# Side-chain changes in a minibinder against a YCII-like protein

The target is a YCII-like protein from Pseudomonadota.

Target sequence: MYVVSLSYIVPLEEVEPHVPAHMAWLEQSYEAGIFLASGRKVPRTGGVILAQGERAALERCLREDPFAVHNLAAYEITEFVASKTVPGLDALKE

Starting binder sequence: SRREFYEAVIRLYQEYARKIERASGERRRRLIRAAAELAEDFEEIRDEEDQERFLSRLARVLQ

The predicted pose of the binder on its target:
Amino acid sequence: MYVVSLSYIVPLEEVEPHVPAHMAWLEQSYEAGIFLASGRKVPRTGGVILAQGERAALERCLREDPFAVHNLAAYEITEFVASKTVPGLDALKE
Amino acid sequence: SRREFYEAVIRLYQEYARKIERASGERRRRLIRAAAELAEDFEEIRDEEDQERFLSRLARVLQ
């Protein structure tokens, strides 16, 4: 599994016009089964994505993000093994 | 169905992106502001009634 930390590298005003395209991409990535959860950072300096699958597939998916295409954000990927979860999230365990 | 809802969301957001690209001035600013509000509303969807309300609002902004 992966945690993706997305950080804006431009002012929020430059990001906002791309939010609809980003939302479409995000939803497509959920439909593809790559993304499991996501949300905004607090404070709103970017977002966090919980993802699964092949690392190369995740990297291709992230390159298609409108925020990546327009150089609005930087991405950090941390891979981990979900060895413990709460009931209801057992499908995430390896 | 939930799949149909998310497929509709994708299509409408893709159209929204195209409208922002083609718009200028006050219309463009209005579209961008509405998009930020819709993104927040999307996070609060809990049931099918919320889904239908969201799709209606998204479609209305695109008119």

All structures and effects are computed rather than measured, with each effect coming from a comparison of predicted interfaces.

## 1. Ala35→Tyr

Each candidate is built on the template, the best design so far, which at first is the starting binder. Here Ala35, which lies in binder helix 2 against target Pro20, becomes tyrosine. The change is predicted to be damaging and is set aside. The binder can no longer be placed reliably on the target, possibly because the ring is too large for this site.

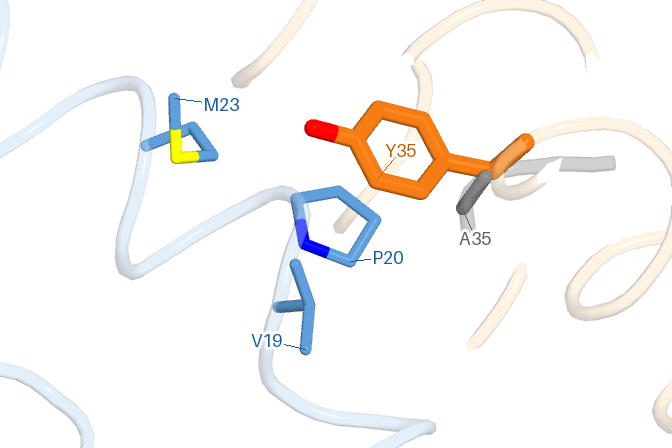
Ala35→Tyr beside target Val19, Pro20 and Met23, with the old side chain in gray, the new one in orange and target residues in blue. Here and below, any dashes link polar atoms that lie close in one sampled model; a bond that most other predictions lack is treated as absent in the text.

## 2. Ala17→Gly

Glycine replaces Ala17, a residue of binder helix 1 that touches target Ala21. This is predicted to be severely damaging, so alanine stays. The modelled complex is uncertain. Glycine removes the methyl group facing the target and tends to loosen helices, and either effect could contribute.

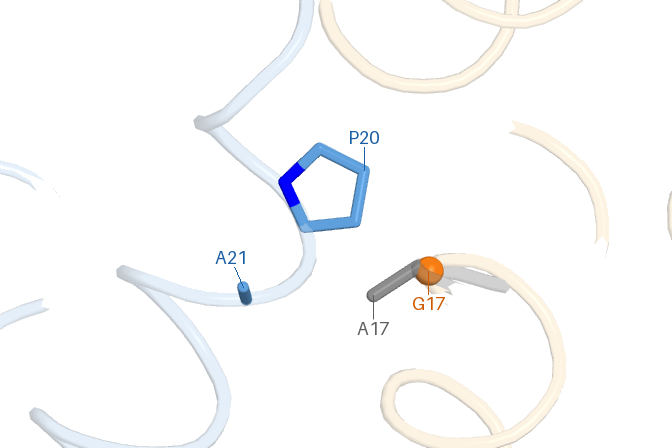
Ala17→Gly overlaid on the template's pose, with target Pro20 and Ala21.

## 3. Ala17→Val

The same binder alanine, resting on target Ala21, now becomes valine. A damaging effect is predicted, and the template is kept. No dependable binding arrangement emerges. Valine branches close to the backbone and may crowd a spot where the two proteins approach closely.

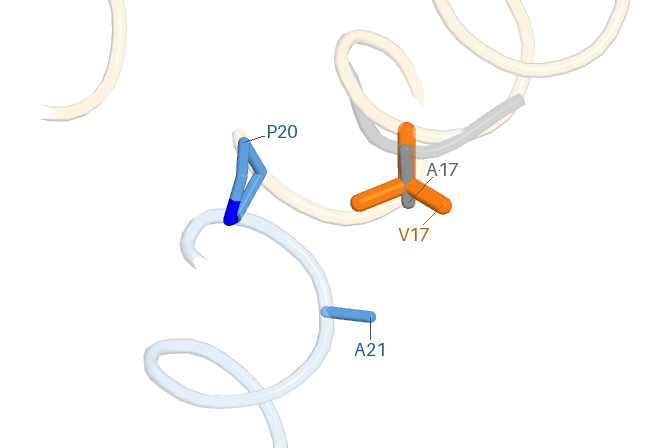
Ala17→Val overlaid on the template's pose, with target Pro20 and Ala21.

## 4. Tyr16→Val

Tyr16 in binder helix 1 lies against target Pro20, and this candidate substitutes valine. The change is predicted to be highly damaging and is dropped. The binder's position is left in doubt. Aromatic rings stack well on proline, and the shorter valine is probably a poor substitute.

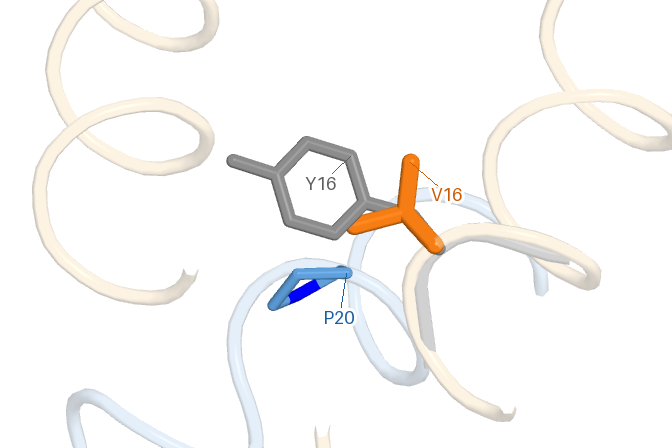
Tyr16→Val overlaid on the template's pose, with target Pro20.

## 5. Tyr13→Met

Methionine takes the place of Tyr13, which reaches from binder helix 1 to target Pro20, Met23 and Ala24. The change is predicted to be strongly advantageous, and this candidate becomes the template. Met13 touches the same residues, so the contacts do not explain the gain. A flexible side chain may settle more easily on this nonpolar patch, at least in this sequence background.

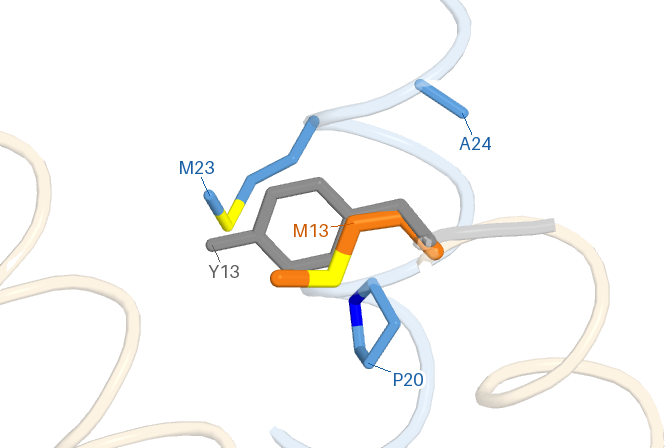
Tyr13→Met with target Pro20, Met23 and Ala24.

## 6. Phe42→Ile

In the new template, Phe42 of binder helix 2 contacts target Met23 and Glu27. Exchanging it for isoleucine is predicted to be very damaging, and phenylalanine is retained. The candidate has no reliable placement on the target. Both residues are hydrophobic, which suggests that the ring's reach or flat shape matters.

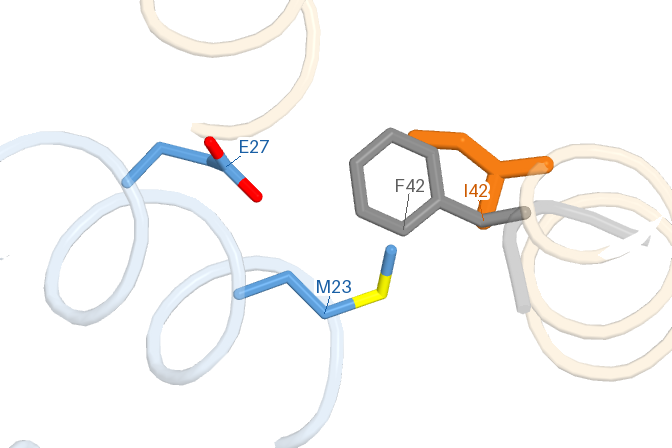
Phe42→Ile with target Met23 and Glu27.

## 7. Ala36→Lys

Ala36 in binder helix 2 has no consistent contact with the target and is changed to lysine. The predicted effect is severely damaging, so the template stands.

Lys36 meets target Glu16, and the binder moves. Binder Arg2 gains a salt bridge to target Glu31, binder Glu7 leaves the vicinity of that like charge, and binder Tyr6 reaches target Ala24 and Gln28. However, binder Ile10 loses target Glu27 and Gln28. The new contacts apparently do not compensate for disturbing the original fit.

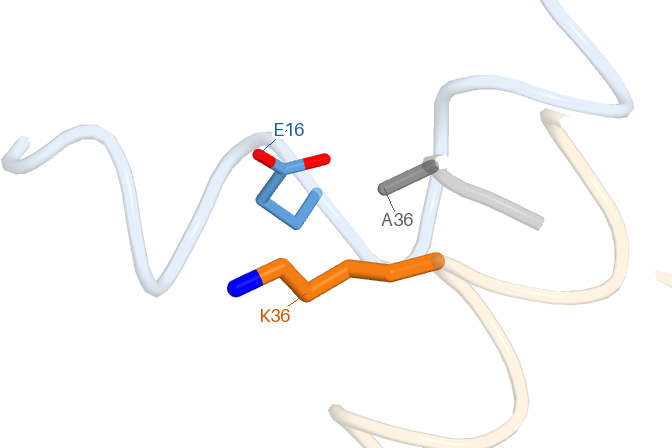
Ala36→Lys with target Glu16.

## 8. Tyr16→Val

Binder Tyr16, still against target Pro20, is again changed to valine, this time with Met13 present. The change is predicted to be damaging and is not adopted. Val16 keeps the proline contact, while target Ala24 now meets binder Gln14 in place of Met13. Valine probably covers less of the proline than the aromatic ring does.

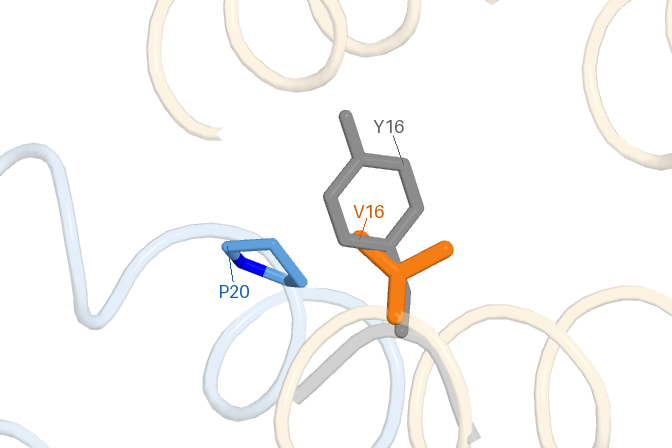
Tyr16→Val with target Pro20.

## 9. Ala17→Val

Valine is also revisited at binder Ala17, which touches target Ala21 in the Met13 template. It is predicted to be strongly damaging, and alanine remains.

Val17 leaves target Ala21 for target Pro17 and His18. The binder shifts, with the same gains and losses elsewhere as for Ala36→Lys, including the separation of binder Ile10 from target Glu27 and Gln28. The extra bulk seems to push the helix out of its seat.

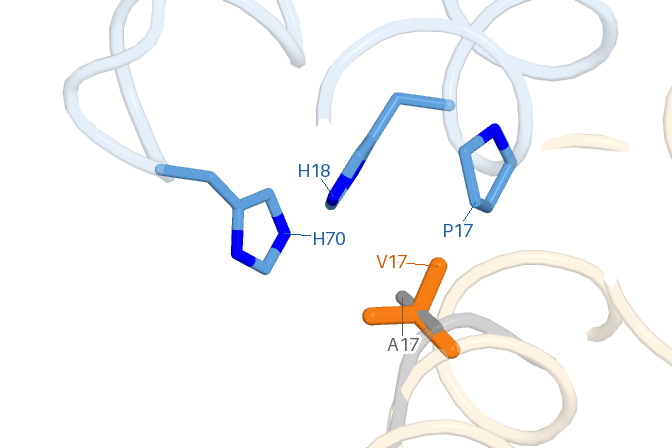
Ala17→Val with target Pro17, His18 and His70, the template binder overlaid on the candidate's pose.

## 10. Ala17→Tyr

This candidate puts tyrosine where binder Ala17 meets target Ala21. Predicted to be highly damaging, the change is discarded. No trustworthy arrangement of the complex is obtained. As with valine, a shortage of room is the likely cause.

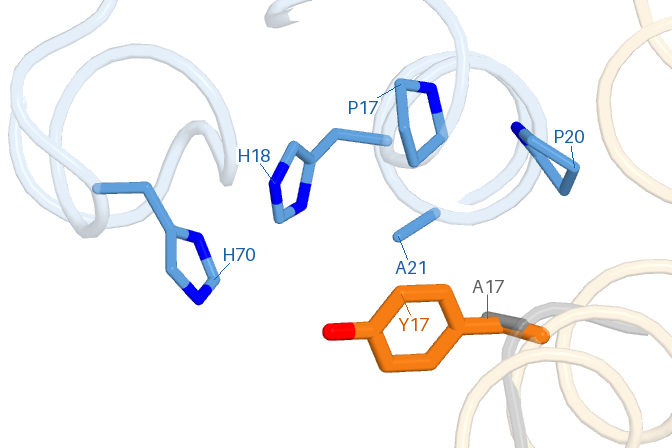
Ala17→Tyr overlaid on the template's pose, with target Pro17, His18, Pro20, Ala21 and His70.

## 11. Glu43→Pro

Glu43 in binder helix 2, which only grazes target Arg40, becomes proline. This is predicted to be very damaging, and glutamate is kept. Where the binder sits becomes uncertain. Proline lacks the backbone amide hydrogen that a helix uses, so it may distort the segment carrying binder Phe42, besides removing a negative charge near the target arginine.

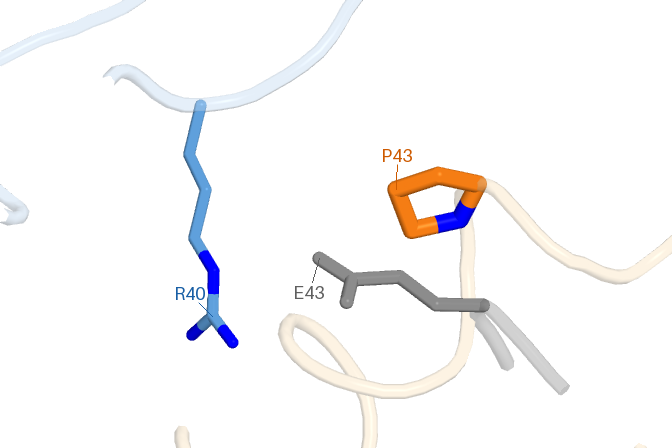
Glu43→Pro with target Arg40.

## 12. Glu7→Arg

Glu7 in binder helix 1 sits near target Glu31, also negatively charged, and is replaced by arginine. The change is predicted to be advantageous and enters the template. Arg7 lies against target Glu31 and forms a salt bridge with it. Turning repulsion into attraction probably accounts for the gain.

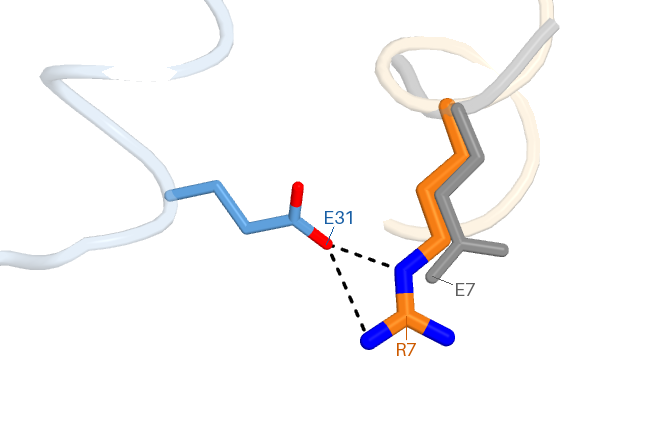
Glu7→Arg with target Glu31.

## 13. Gln14→Ala

Alanine is substituted for Gln14 of binder helix 1, which lightly brushes target Ala24 and Gln28. The predicted effect is damaging, so glutamine stays. Ala14 retains only a faint contact with target Ala24. Losing the reach to target Gln28 may matter, although such marginal contacts explain little.

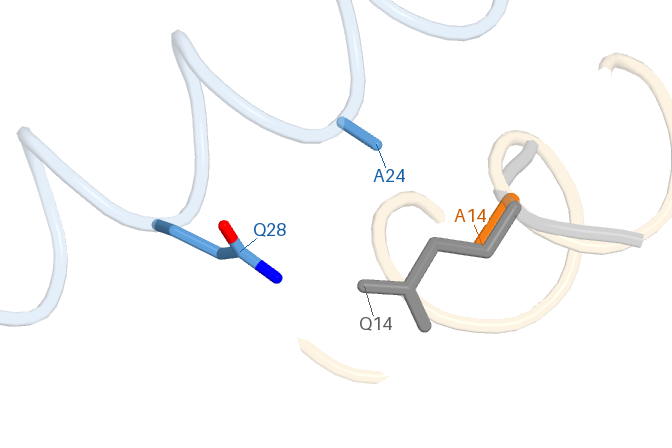
Gln14→Ala with target Ala24 and Gln28.

## 14. Tyr6→Arg

Tyr6 in binder helix 1 rests on target Glu27 and is changed to arginine. An advantageous effect is predicted, making this candidate the template. Arg6 keeps that contact, adds a salt bridge to target Glu27 and extends along target Tyr30 and Glu31. Its length and positive charge both appear to suit this acidic stretch.

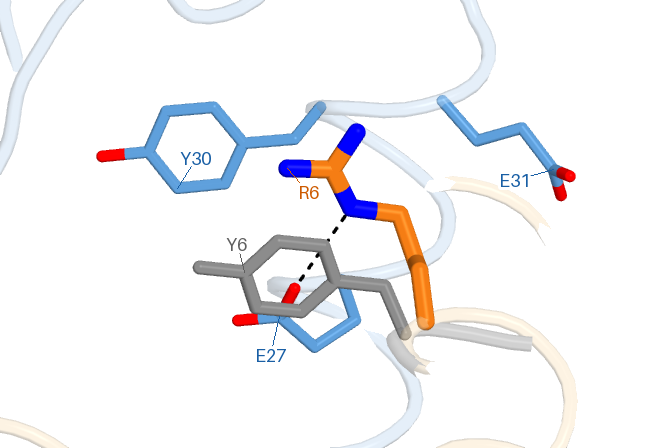
Tyr6→Arg with target Glu27, Tyr30 and Glu31.

## 15. Phe42→Tyr

Binder Phe42, in contact with target Met23 and Glu27, gains a hydroxyl group by becoming tyrosine. The change is predicted to be tolerated, with no clear benefit, and is not carried forward.

Tyr42 keeps both contacts and forms a hydrogen bond to target Glu27, which binder Val9 now also touches. Meanwhile, the salt bridge that binder Glu43 makes with target Arg40 in this template disappears. These effects may cancel, with the preserved ring doing the main work.

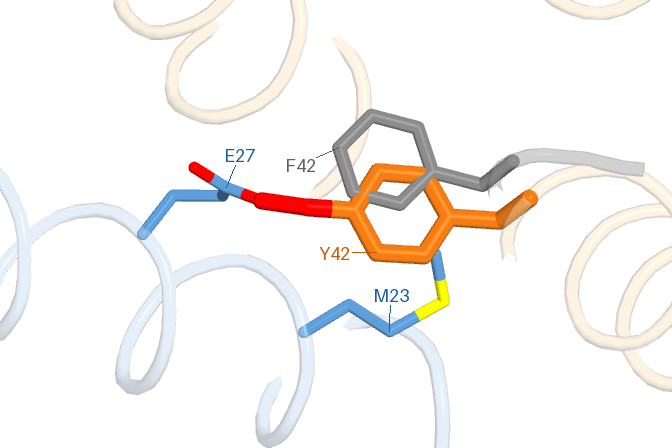
Phe42→Tyr with target Met23 and Glu27.

## 16. Ala17→Ile

Isoleucine replaces binder Ala17 at its contact with target Ala21. This is predicted to be severely damaging, and the template is unchanged. Ile17 touches target Pro20 as well as Ala21, and binder Val9 reaches target Glu27. The added contacts do not explain the loss, but strain from a branched side chain in a tight space would fit the other results at this position.

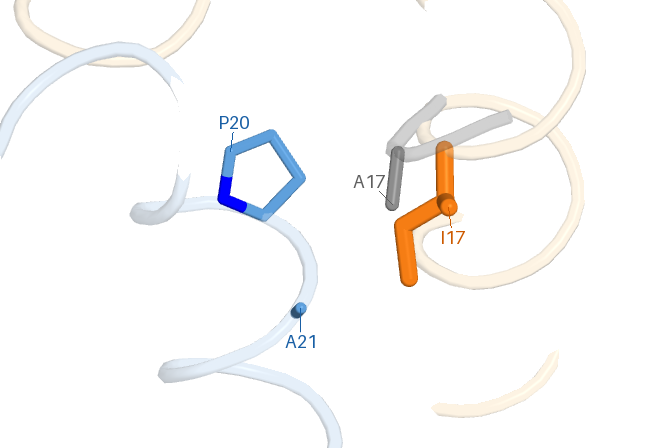
Ala17→Ile with target Pro20 and Ala21.

## 17. Ala35→Ile

Binder Ala35, which lies on target Pro20, becomes isoleucine. The change is predicted to be tolerated but brings no advantage, so alanine is retained. Ile35 touches both Val19 and Pro20 of the target. The site seems to have room for a medium aliphatic side chain, though perhaps not for tyrosine's long, rigid ring.

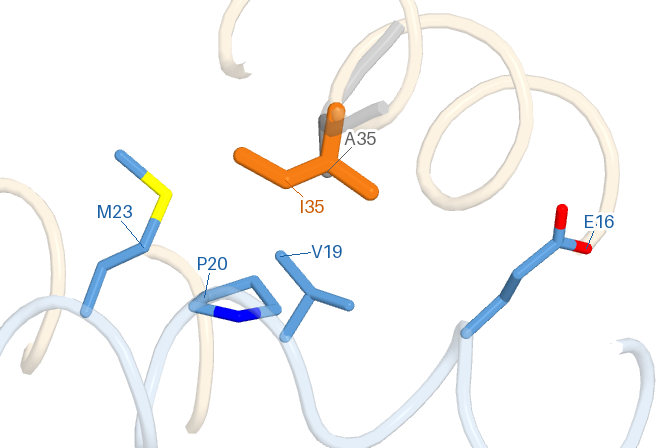
Ala35→Ile with target Glu16, Val19, Pro20 and Met23.

## 18. Met13→Tyr

Binder Met13, covering target Pro20, Met23 and Ala24, reverts to tyrosine. The predicted effect is roughly neutral, and methionine stays. Tyr13 makes the same contacts, while a salt bridge between binder Glu40 and target Arg40 is lost. The contacts do not explain why methionine's large advantage in candidate 5 is absent here. Binder Arg6 and Arg7 may steady the interface enough for either residue to serve.

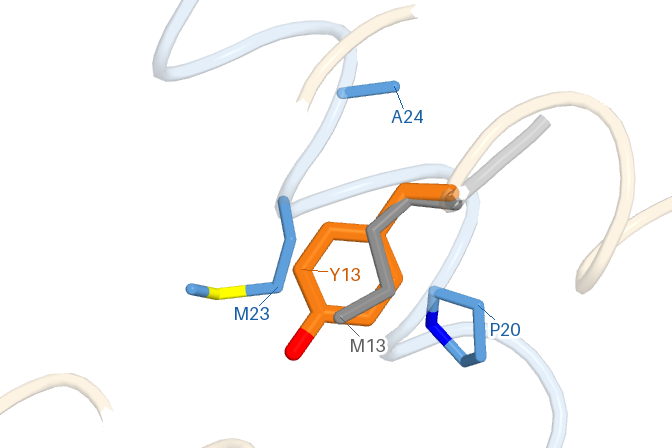
Met13→Tyr with target Pro20, Met23 and Ala24.

## The final design and what the predictions favor

The best design is candidate 14, which carries Tyr6→Arg, Glu7→Arg and Tyr13→Met. Together these changes are predicted to be strongly advantageous over the starting binder, and the interface is modelled with confidence.

Final binder sequence: SRREFRRAVIRLMQEYARKIERASGERRRRLIRAAAELAEDFEEIRDEEDQERFLSRLARVLQ

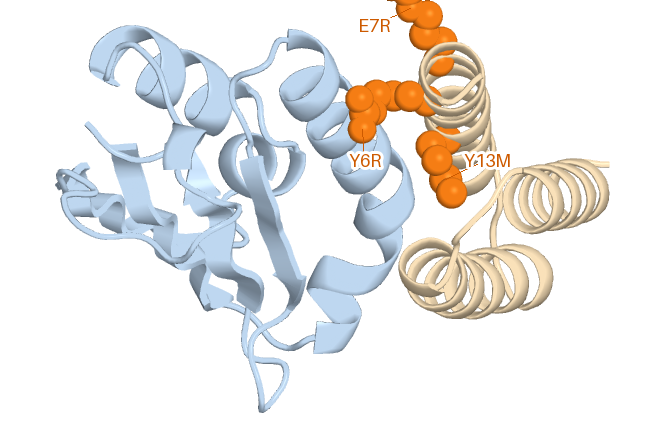
The whole final complex, with the target in pale blue, the binder in pale orange and the side chains that differ from the start as orange spheres.

The predictions favor a close fit to the target's nonpolar helical surface at Pro20, Ala21, Met23 and Ala24. Binder position 17 is especially restrictive, with alanine preferred over glycine, valine, isoleucine and tyrosine. Aromatic rings are favored at binder position 16, over target Pro20, and at position 42, where phenylalanine or tyrosine meets target Met23 and Glu27. Binder position 13 suits methionine, although tyrosine does about as well once both arginines are present, and position 35 accepts alanine or isoleucine. Binder Ile10, Ile20, Ile32 and Ala39 complete the modelled packing, but no candidate tests them.

Opposite target Glu27 and Glu31, the predictions favor positive charge, supplied by arginine at binder positions 6 and 7. Binder Glu40 and Glu43 pair with target Arg40, although each of these salt bridges is lost in a tolerated candidate. Glutamine is preferred to alanine at binder position 14 despite its light contacts.

The binder features that the predictions disfavor are glycine or added bulk at position 17, branched aliphatic residues in place of the rings at 16 and 42, tyrosine at 35, lysine at 36, proline within the helix at 43, and a negative charge at 7 facing target Glu31.